# Paired Replacements in a Nanobody Against Small Ribosomal Subunit Protein bS6

The target is small ribosomal subunit protein bS6 from Chloroflexota; the sequence shown may be one domain of it.

Target sequence, numbered sequentially: MDQIRKYELVMAITPMSNEDEINSVLEKIESYINKNGGELTERDNWGIKRLSYPIQKSNEGNYVRTLFSLQASAVKELEVMLNLTEEVLLHMVSKV

Starting nanobody, also numbered sequentially: EVQLVESGGGLVQAGGSLRLSCVASGIIVSENLMAWYRQPPGNERDWVATIEDGRTAYADSVKGRFTVSRDNAKNTLYLQMNSLEPEDTATYYCWDGFSAIWGQGTLVTVSS

A model of the two together, with the target as the first chain:
């Protein structure tokens, strides 16, 4: 599939991460997007929010919302990459 | 344990209205980041609307036609859908952003 579409990523990053670790996660995501025909268009830091239940022993998450474009065929692998990234407690990728 | 149960879907003619409900347990809807998503048959899941602290946001495709709201006494999230179009046909899901838990969905079919 060669179509570029617009997406939203909402994710909660463990509050145990320092600034360098957070930046590394954000860079990995942006690099993947750029390599797959996309572009990060907005990033909005929503800050620390309480989780509905503990995830990886954390009761809070640092929420980041990212708007981006990406080849539709590349979305599933992005989701797999997010699942394998320990700093990411939860995520949601959706078309916008 | 977080559970979300959507209801209110059905068959409706173009131009019609439906109100979807999402009854929650294990969370407090008024305190959480809540959203509606939809998945058209054979397509990707689309964002529809989000509500947090009384602030709402809508996808461009539904802006002006759909309204997300909450009833705190019933711990229930609503989606009022007006001026429905065939392209609104989808399974609609309620989502809690602080757990990433989905409901099972409720099917809305809009006939022309």
């Amino acid at each position: 599939m060669d179509q570029i579409r617009k997406y939203e990523l909402v994710m909660a990053i463990t509050p145990m991460s320092n600034e360098d670790e957070i930046n590394s996660v954000l860079e990995k995501i942006e690099s993947y997007i750029n390599k797959n025909g996309g572009e990060l268009t907005e990033r909005d830091n929503w800050g620390i929010k309480r989780l509905s239940y503990p995830i990886q022993k954390s009761n809070e998450g640092n929420y980041v919302r990212t708007l981006f474009s990406l080849q539709a065929s590349a979305v599933k692998e992005l989701e797999v990459m997010l699942n394998l990234t320990e700093e990411v407690l939860l995520h949601m990728v959706s078309k916008v | 344990e977080v559970q979300l149960v959507e209801s209110g879907g059905g068959l409706v003619q173009a131009g019609g209205s439906l109100r979807l409900s999402c009854v929650a347990s294990g969370i407090i809807v008024s305190e959480n980041l809540m959203a509606w998503y939809r998945q058209p048959p054979g397509n990707e899941r689309d964002w529809v609307a989000t509500i947090e602290d009384g602030r709402t946001a809508y996808a461009d495709s539904v802006k002006g036609r759909f309204t997300v709201s909450r009833d705190n006494a019933k711990n229930t999230l609503y989606l009022q859908m007006n001026s429905l179009e065939p392209e609104d046909t989808a399974t609609y899901y309620c989502w809690d952003g602080f757990s990433a838990i989905w409901g099972q969905g409720t099917l809305v079919t809009v006939s022309s």

All structures and binding effects described here are computed predictions; none has been measured.

1. The first step makes two replacements in CDR3 of the starting nanobody, the first parent: F98A and S99Y. F98 packs on the target's K49, L51, S52 and Y63 and pairs backbone to backbone with S52, while S99 packs on the target's Y53. Variant F98A, S99Y is annotated as strongly affinity-lowering, a prediction that leaves the parent unchanged. The model finds no reliable placement for either new side chain, so no new contacts can be read. A likely reason is size: alanine gives up most of the phenylalanine's surface, and tyrosine is far bulkier than serine. The two effects cannot be separated.

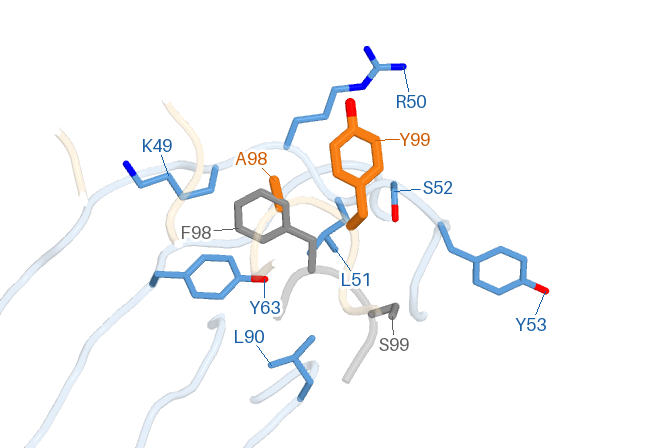
Close-up of F98A and S99Y near target residues K49, R50, L51, S52, Y53, Y63 and L90, with the old side chains gray, the new ones orange and the target's residues blue. In every panel, a dashed line is a polar contact in that particular model; the text goes by what most predictions agree on, which may be fewer bonds.

2. This step again starts from the original nanobody and combines F98Q with A100F, both in CDR3. F98 has the contacts described above; A100 is a small residue packing on the target's L90. The F98Q, A100F substitution is predicted to enhance affinity for the target by a large margin, and the variant becomes the new parent. Q98 reaches the backbone of the target's R50 with its side chain and keeps its own backbone bonded to S52. F100 packs on the target's V10, Y63, L90, H91 and M92. A hydrogen bond from the binder's N32 to S52 is lost. The gain plausibly reflects the large hydrophobic surface that phenylalanine adds beside V10, L90 and M92, although the pair is not separated here.

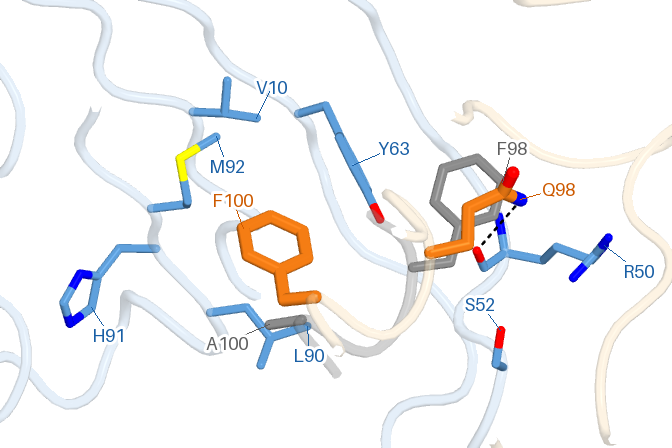
Close-up of F98Q and A100F near target residues V10, R50, S52, Y63, L90, H91 and M92.

3. The replacements are L33R in CDR1 and G97S in CDR3. In the parent, L33 packs on the target's W46, and G97 makes a backbone hydrogen bond to the target's Y63. Owing to L33R and G97S, the complex is predicted to weaken greatly, and the parent stays. R33 still packs on W46 and gains a salt bridge with the target's E8, but it also sits near the like charge of the target's R65. S97 has only marginal contact with W46 and Y63, and the salt bridge between the binder's E52 and the target's K49 disappears. Repulsion from R65 may offset the attraction to E8, though the share owed to G97S is unknown.

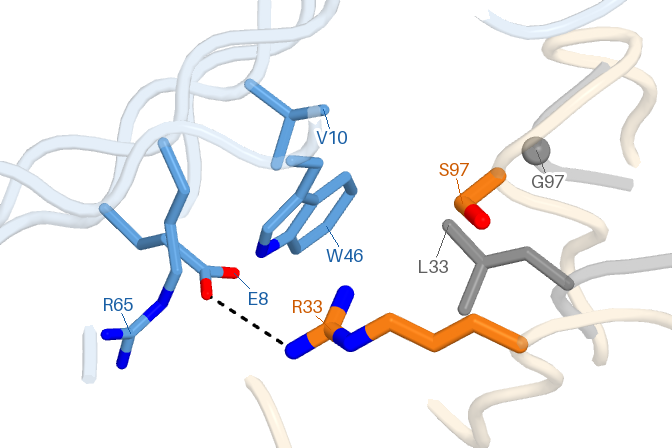
Close-up of L33R and G97S near target residues E8, V10, W46 and R65.

4. Here L33I is combined with F100Y. L33 packs on the target's W46, and F100 covers V10, Y63, L90, H91 and M92. The binder is altered by L33I and F100Y, and its predicted grip on the target is thereby much loosened; the parent is kept. I33 packs on W46, K49 and Y63, so contact at that position is not lost. Y100 packs only on L90, while its side chain bonds to the backbone of H91. Elsewhere, the binder's D46 loses its salt bridge with the target's K95, and Q98 loses its backbone bonds to S52. The added hydroxyl probably suits this largely hydrophobic patch less well than plain phenylalanine, but L33I may contribute.

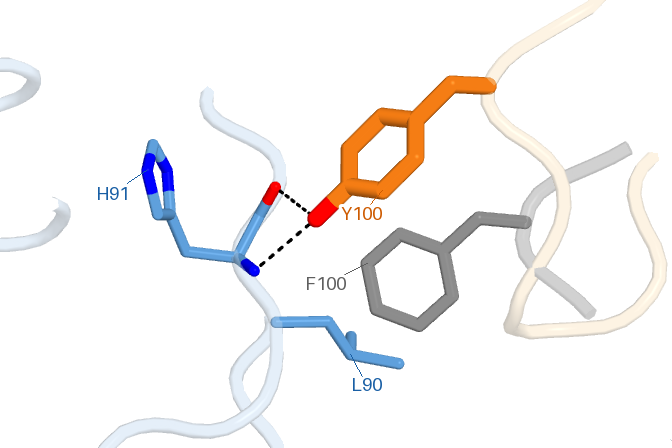
Close-up of F100Y near target residues L90 and H91, with the old binder laid onto the new pose.

5. This step pairs W95M with Q98Y, both in CDR3. W95 packs on the target's M92; Q98 bonds through its side chain to the backbone of R50 and through its backbone to S52. Given W95M and Q98Y, the variant is expected to fall far short of the parent in binding the target, so the parent remains. M95 still packs on M92. Y98 packs on the target's K49 and Y63 and makes a backbone bond to Y63, but its links to R50 and S52 are gone. F100 also loses its contact with Y63. One plausible cause is that tyrosine, larger and without an amide, cannot replace glutamine's bonding; the effect of W95M is not isolated.

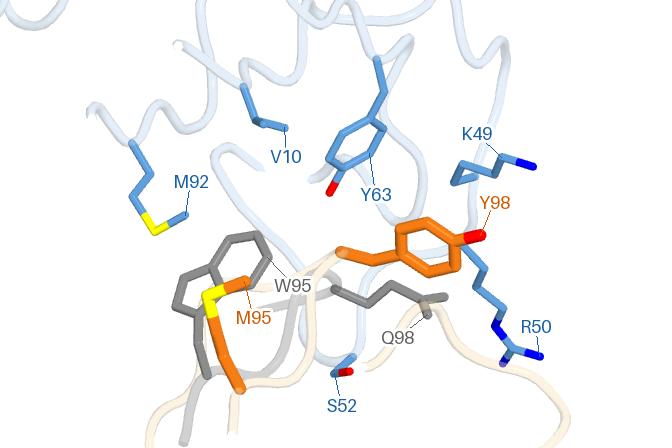
Close-up of W95M and Q98Y near target residues V10, K49, R50, S52, Y63 and M92.

6. The replacements are Q98N and F100V. Q98 holds the backbone of the target's R50 and bonds to S52, and F100 packs on V10, Y63, L90, H91 and M92. In simulations of the complex with the target, the Q98N, F100V variant binds far less favorably than the parent, which is retained. N98 keeps the bond to the backbone of R50 and the backbone pairing with S52, though a further backbone bond to S52 is lost. V100 packs only on L90. Valine is hydrophobic but much smaller than phenylalanine, so lost surface is a likely explanation.

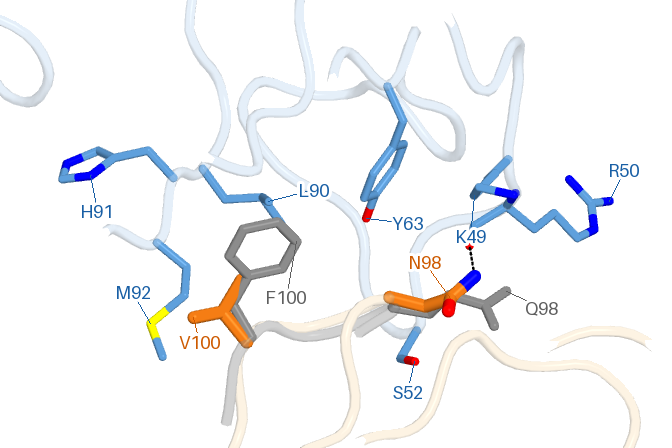
Close-up of Q98N and F100V near target residues K49, R50, S52, Y63, L90, H91 and M92.

7. Q98N appears again, now with E52W in CDR2 and with F100 intact. E52 forms a salt bridge with the target's K49, and Q98 has the same bonds to R50 and S52 as before. Variant E52W, Q98N is annotated as affinity-preserving: it is predicted to bind about as well as the parent, which is not replaced. W52 packs on K49 instead of pairing with its charge, and N98 keeps all of the parent's hydrogen bonds at that position. The retained contacts may explain the balance. Asparagine therefore seems tolerable in this setting, although a gain from W52 could be hiding a cost.

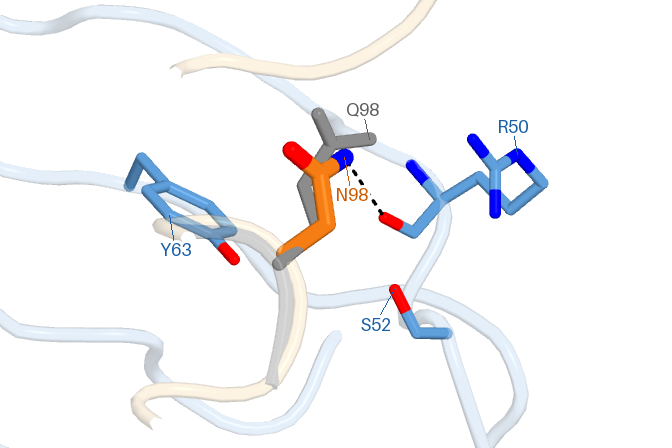
Close-up of Q98N near target residues R50, S52 and Y63.

8. This step joins D96W and I101L in CDR3. D96 hydrogen-bonds to the target's S52, and I101 makes only slight contact with the target's Y53. The D96W, I101L substitution is predicted to reduce affinity for the target severely, and the parent stands. W96 packs on S52, while L101 has no lasting contact. Q98 loses its side-chain bond to the backbone of R50 and a backbone bond to S52, and S99 loses its backbone bond to Y53. The bulk of tryptophan may disturb the neighboring loop contacts, but I101L cannot be excluded as a cause.

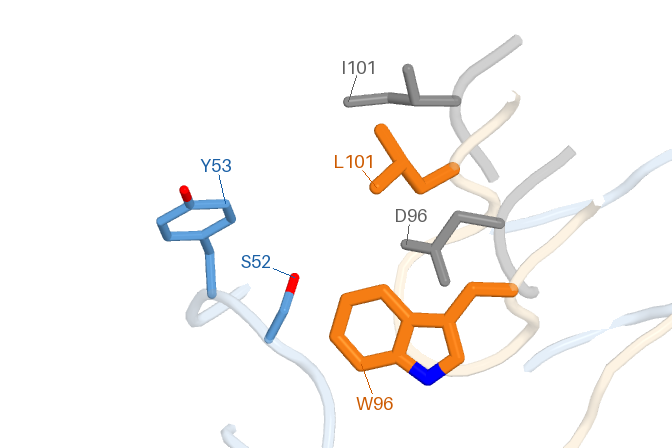
Close-up of D96W and I101L near target residues S52 and Y53.

9. The next pair is E52R in CDR2 and D96Y in CDR3. E52 forms a salt bridge with the target's K49, and D96 hydrogen-bonds to the target's S52. Owing to E52R and D96Y, the complex is predicted to strengthen clearly, if less dramatically than in step 2, and the variant becomes the new parent. R52 forms a salt bridge with the target's D44 and packs on W46, whereas Y96 makes only slight contact with S52. The binder's R45 gains side-chain bonds to the backbone of V93 and to S94, while Q98 loses its backbone pairing with S52. The opposite charge of D44 offers a reasonable explanation for the benefit of arginine, but the contribution of D96Y is unresolved.

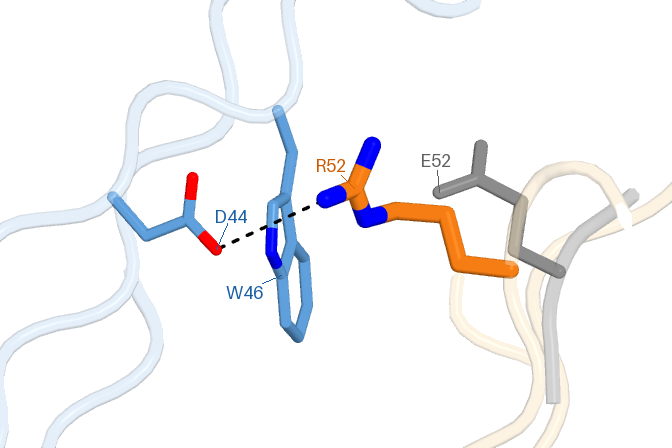
Close-up of E52R near target residues D44 and W46, with the old binder laid onto the new pose.

10. From the new parent, this step makes Q98N and F100Q. Q98 now packs on the target's K49 and R50, bonds through its side chain to the backbone of R50 and makes a backbone bond to S52. F100 packs on V10, Y63, L90, H91 and M92. The binder is altered by Q98N and F100Q, and its grip on the target is thereby predicted to be far looser; the parent is unchanged. The variant has no dependable modelled placement, so its contacts cannot be described. A polar amide is probably a poor substitute for an aromatic ring among hydrophobic target residues.

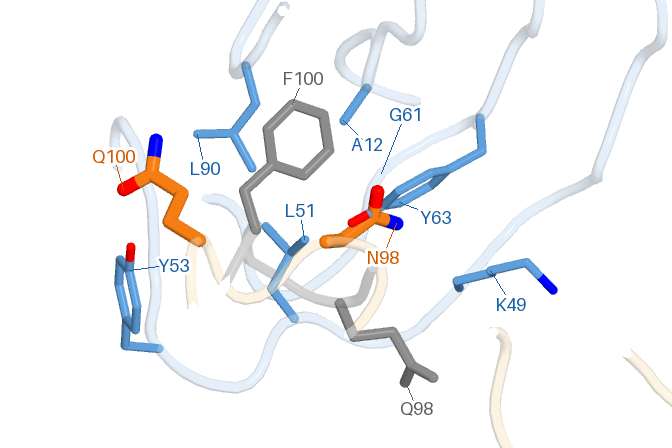
Close-up of Q98N and F100Q near target residues A12, K49, L51, Y53, G61, Y63 and L90, with the variant laid onto the earlier design's pose.

11. Q98F and F100G move the phenylalanine from position 100 to position 98. The parent's Q98 engages K49, R50 and S52, and its F100 covers the patch from V10 to M92 described above. Given Q98F and F100G, the variant is expected to fall far short of the parent in binding the target, and the parent is kept. Again no trustworthy pose emerges. Glycine has no side chain with which to cover the hydrophobic patch, which likely matters, although Q98F also removes an amide that bonds to R50.

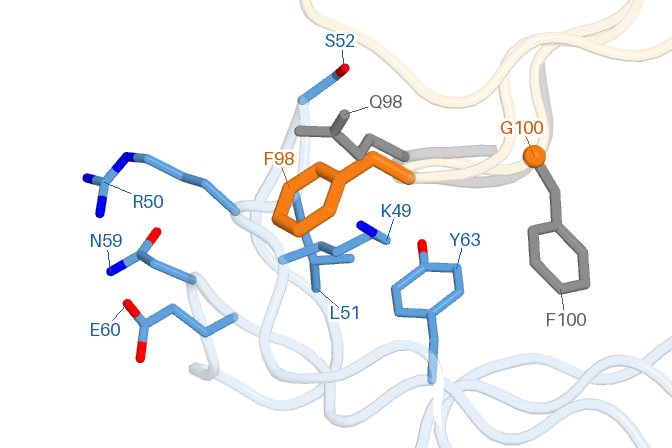
Close-up of Q98F and F100G near target residues K49, R50, L51, S52, N59, E60 and Y63, with the variant laid onto the earlier design's pose.

12. This step combines R52L with Q98N. R52 forms a salt bridge with the target's D44 and packs on W46; Q98 packs on K49 and R50 and bonds to the backbone of R50 and to S52. In simulations of the complex with the target, the R52L, Q98N variant binds far less favorably than the parent, which stays in place. L52 packs on W46 and K49 but cannot pair with D44. N98 keeps its side-chain bond to the backbone of R50, while its backbone bonds to Y63 instead of S52. Several contacts of S99 with S52, Y53 and Y63 also change. Loss of the charge pair is a plausible contributor, alongside the shift in CDR3.

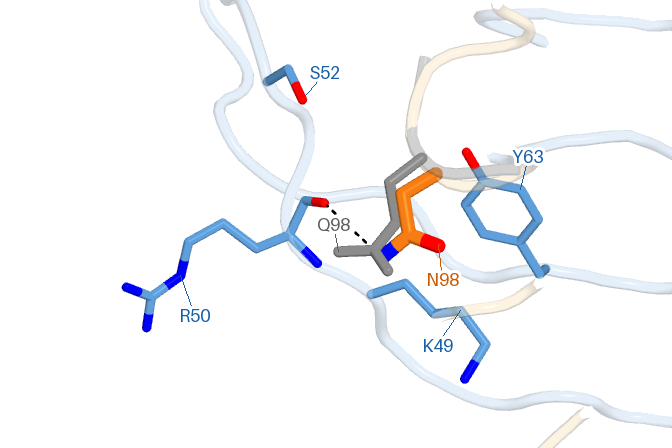
Close-up of Q98N near target residues K49, R50, S52 and Y63.

13. Y96D restores the starting residue at position 96, and F100Y accompanies it. Y96 makes only slight contact with the target's S52, while F100 packs on V10, Y63, L90, H91 and M92. Variant Y96D, F100Y is annotated as strongly affinity-lowering, again a prediction, and the parent remains. D96 has no lasting contact. Y100 packs on L90 and H91 and bonds through its side chain to the backbone of H91, but its contacts with V10, Y63 and M92 are gone. The binder's D53 gains a salt bridge with K49, which evidently does not compensate. As in step 4, the polar hydroxyl may fit the patch poorly.

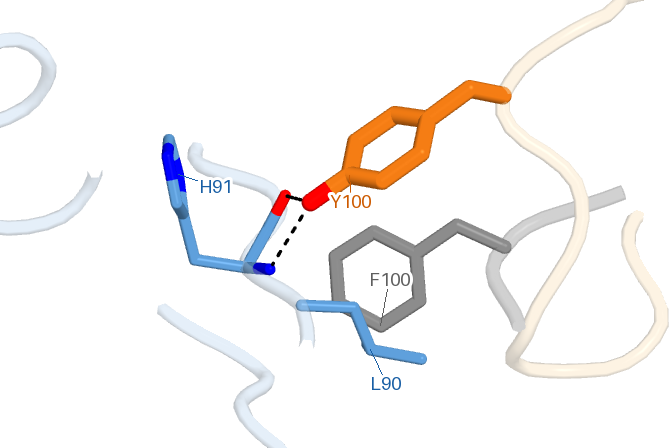
Close-up of F100Y near target residues L90 and H91, with the old binder laid onto the new pose.

14. The replacements are R52Y and F100R. R52 pairs with the target's D44 and packs on W46, and F100 fills the hydrophobic patch. The R52Y, F100R substitution is predicted to reduce affinity for the target greatly, so the parent is retained. The model gives no reliable pose from which to read new contacts. Placing a positive charge beside V10, L90 and M92 is likely unfavorable, and tyrosine at position 52 also gives up the charge that pairs with D44.

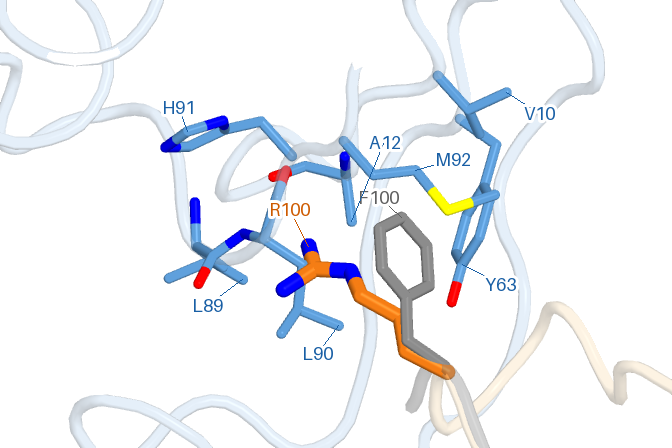
Close-up of F100R near target residues V10, A12, Y63, L89, L90, H91 and M92, with the variant laid onto the earlier design's pose.

15. F100R returns, this time with Q98N and with R52 left in place. Q98 contacts K49, R50 and S52, and F100 has its usual five target neighbors. Owing to Q98N and F100R, the complex is predicted to weaken greatly, and the parent is not replaced. Its placement is too uncertain for contacts to be assigned. The charge of arginine in a hydrophobic setting is again the simplest inference, and keeping R52 does not rescue the variant.

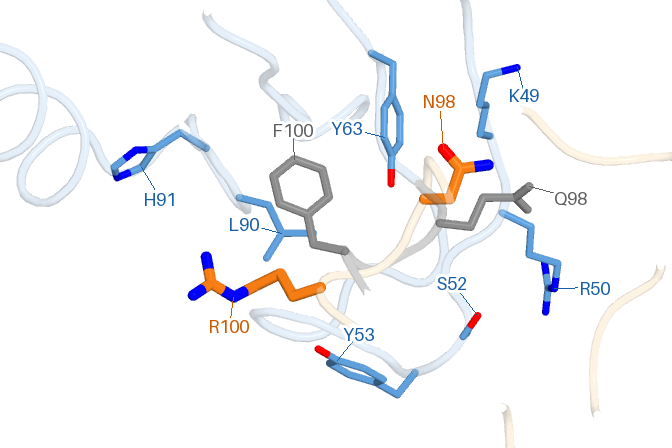
Close-up of Q98N and F100R near target residues K49, R50, S52, Y53, Y63, L90 and H91, with the variant laid onto the earlier design's pose.

16. The last step makes two conservative replacements, S99T and I101V. S99 packs on the target's S52 and Y53, bonds through its side chain to the backbone of both, and makes backbone bonds to Y53 and Y63. I101 makes only slight contact with S52. The binder is altered by S99T and I101V, and its predicted grip on the target is thereby much loosened; the parent stays. T99 packs on L51 and Y53 and hydrogen-bonds to S52, but the bonds to the backbone of S52 and Y53 are lost. V101 has no lasting contact. The binder's E44 also loses its salt bridge with R5. Threonine's extra bulk may disturb a closely bonded position, though the contacts do not separate the two replacements.

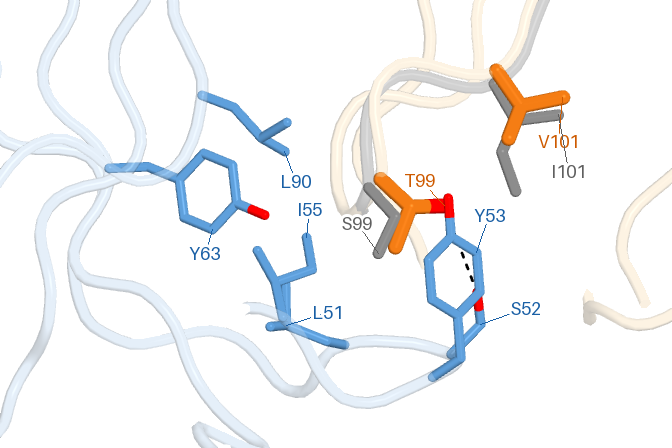
Close-up of S99T and I101V near target residues L51, S52, Y53, I55, Y63 and L90.

The best design overall is the variant from step 9, which carries F98Q, A100F, E52R and D96Y and is predicted to bind far better than the starting nanobody.

Final sequence: EVQLVESGGGLVQAGGSLRLSCVASGIIVSENLMAWYRQPPGNERDWVATIRDGRTAYADSVKGRFTVSRDNAKNTLYLQMNSLEPEDTATYYCWYGQSFIWGQGTLVTVSS

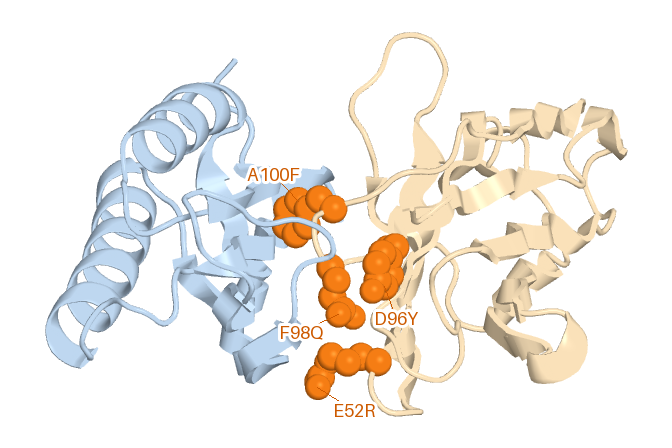
The whole final complex, with the target pale blue, the binder pale orange and the side chains that differ from the start shown as orange spheres.

The predictions favor a binder that presents a large, purely hydrophobic aromatic residue at position 100, facing the target's V10, Y63, L90, H91 and M92. Every design with tyrosine, valine, glutamine, glycine or arginine there falls far behind its parent, always with a second replacement present. Position 98 favors a side chain that can hydrogen-bond to the backbone of R50. Glutamine serves best; asparagine is tolerated once, beside W52, but appears in several failing pairs, and both aromatic replacements of Q98 accompany large losses.

At position 52, arginine is favored, probably through D44 and W46. Glutamate and tryptophan look interchangeable in the earlier parent, while leucine and tyrosine appear only in weaker pairs. Position 96 touches the target lightly: aspartate and tyrosine both occur in good designs, and tryptophan accompanies a loss. S99 is best left small and able to hydrogen-bond, G97 is best left as glycine, and L33 and W95 are best left as they are, although none of these four is tested alone. In the framework, E44 pairs with R5, and R45 and W47 bond to the backbone of K95; these residues are never varied, so keeping them is a cautious choice. Above all, the predictions advise against placing charge or polarity at position 100, and against assuming that a new contact makes up for those it displaces.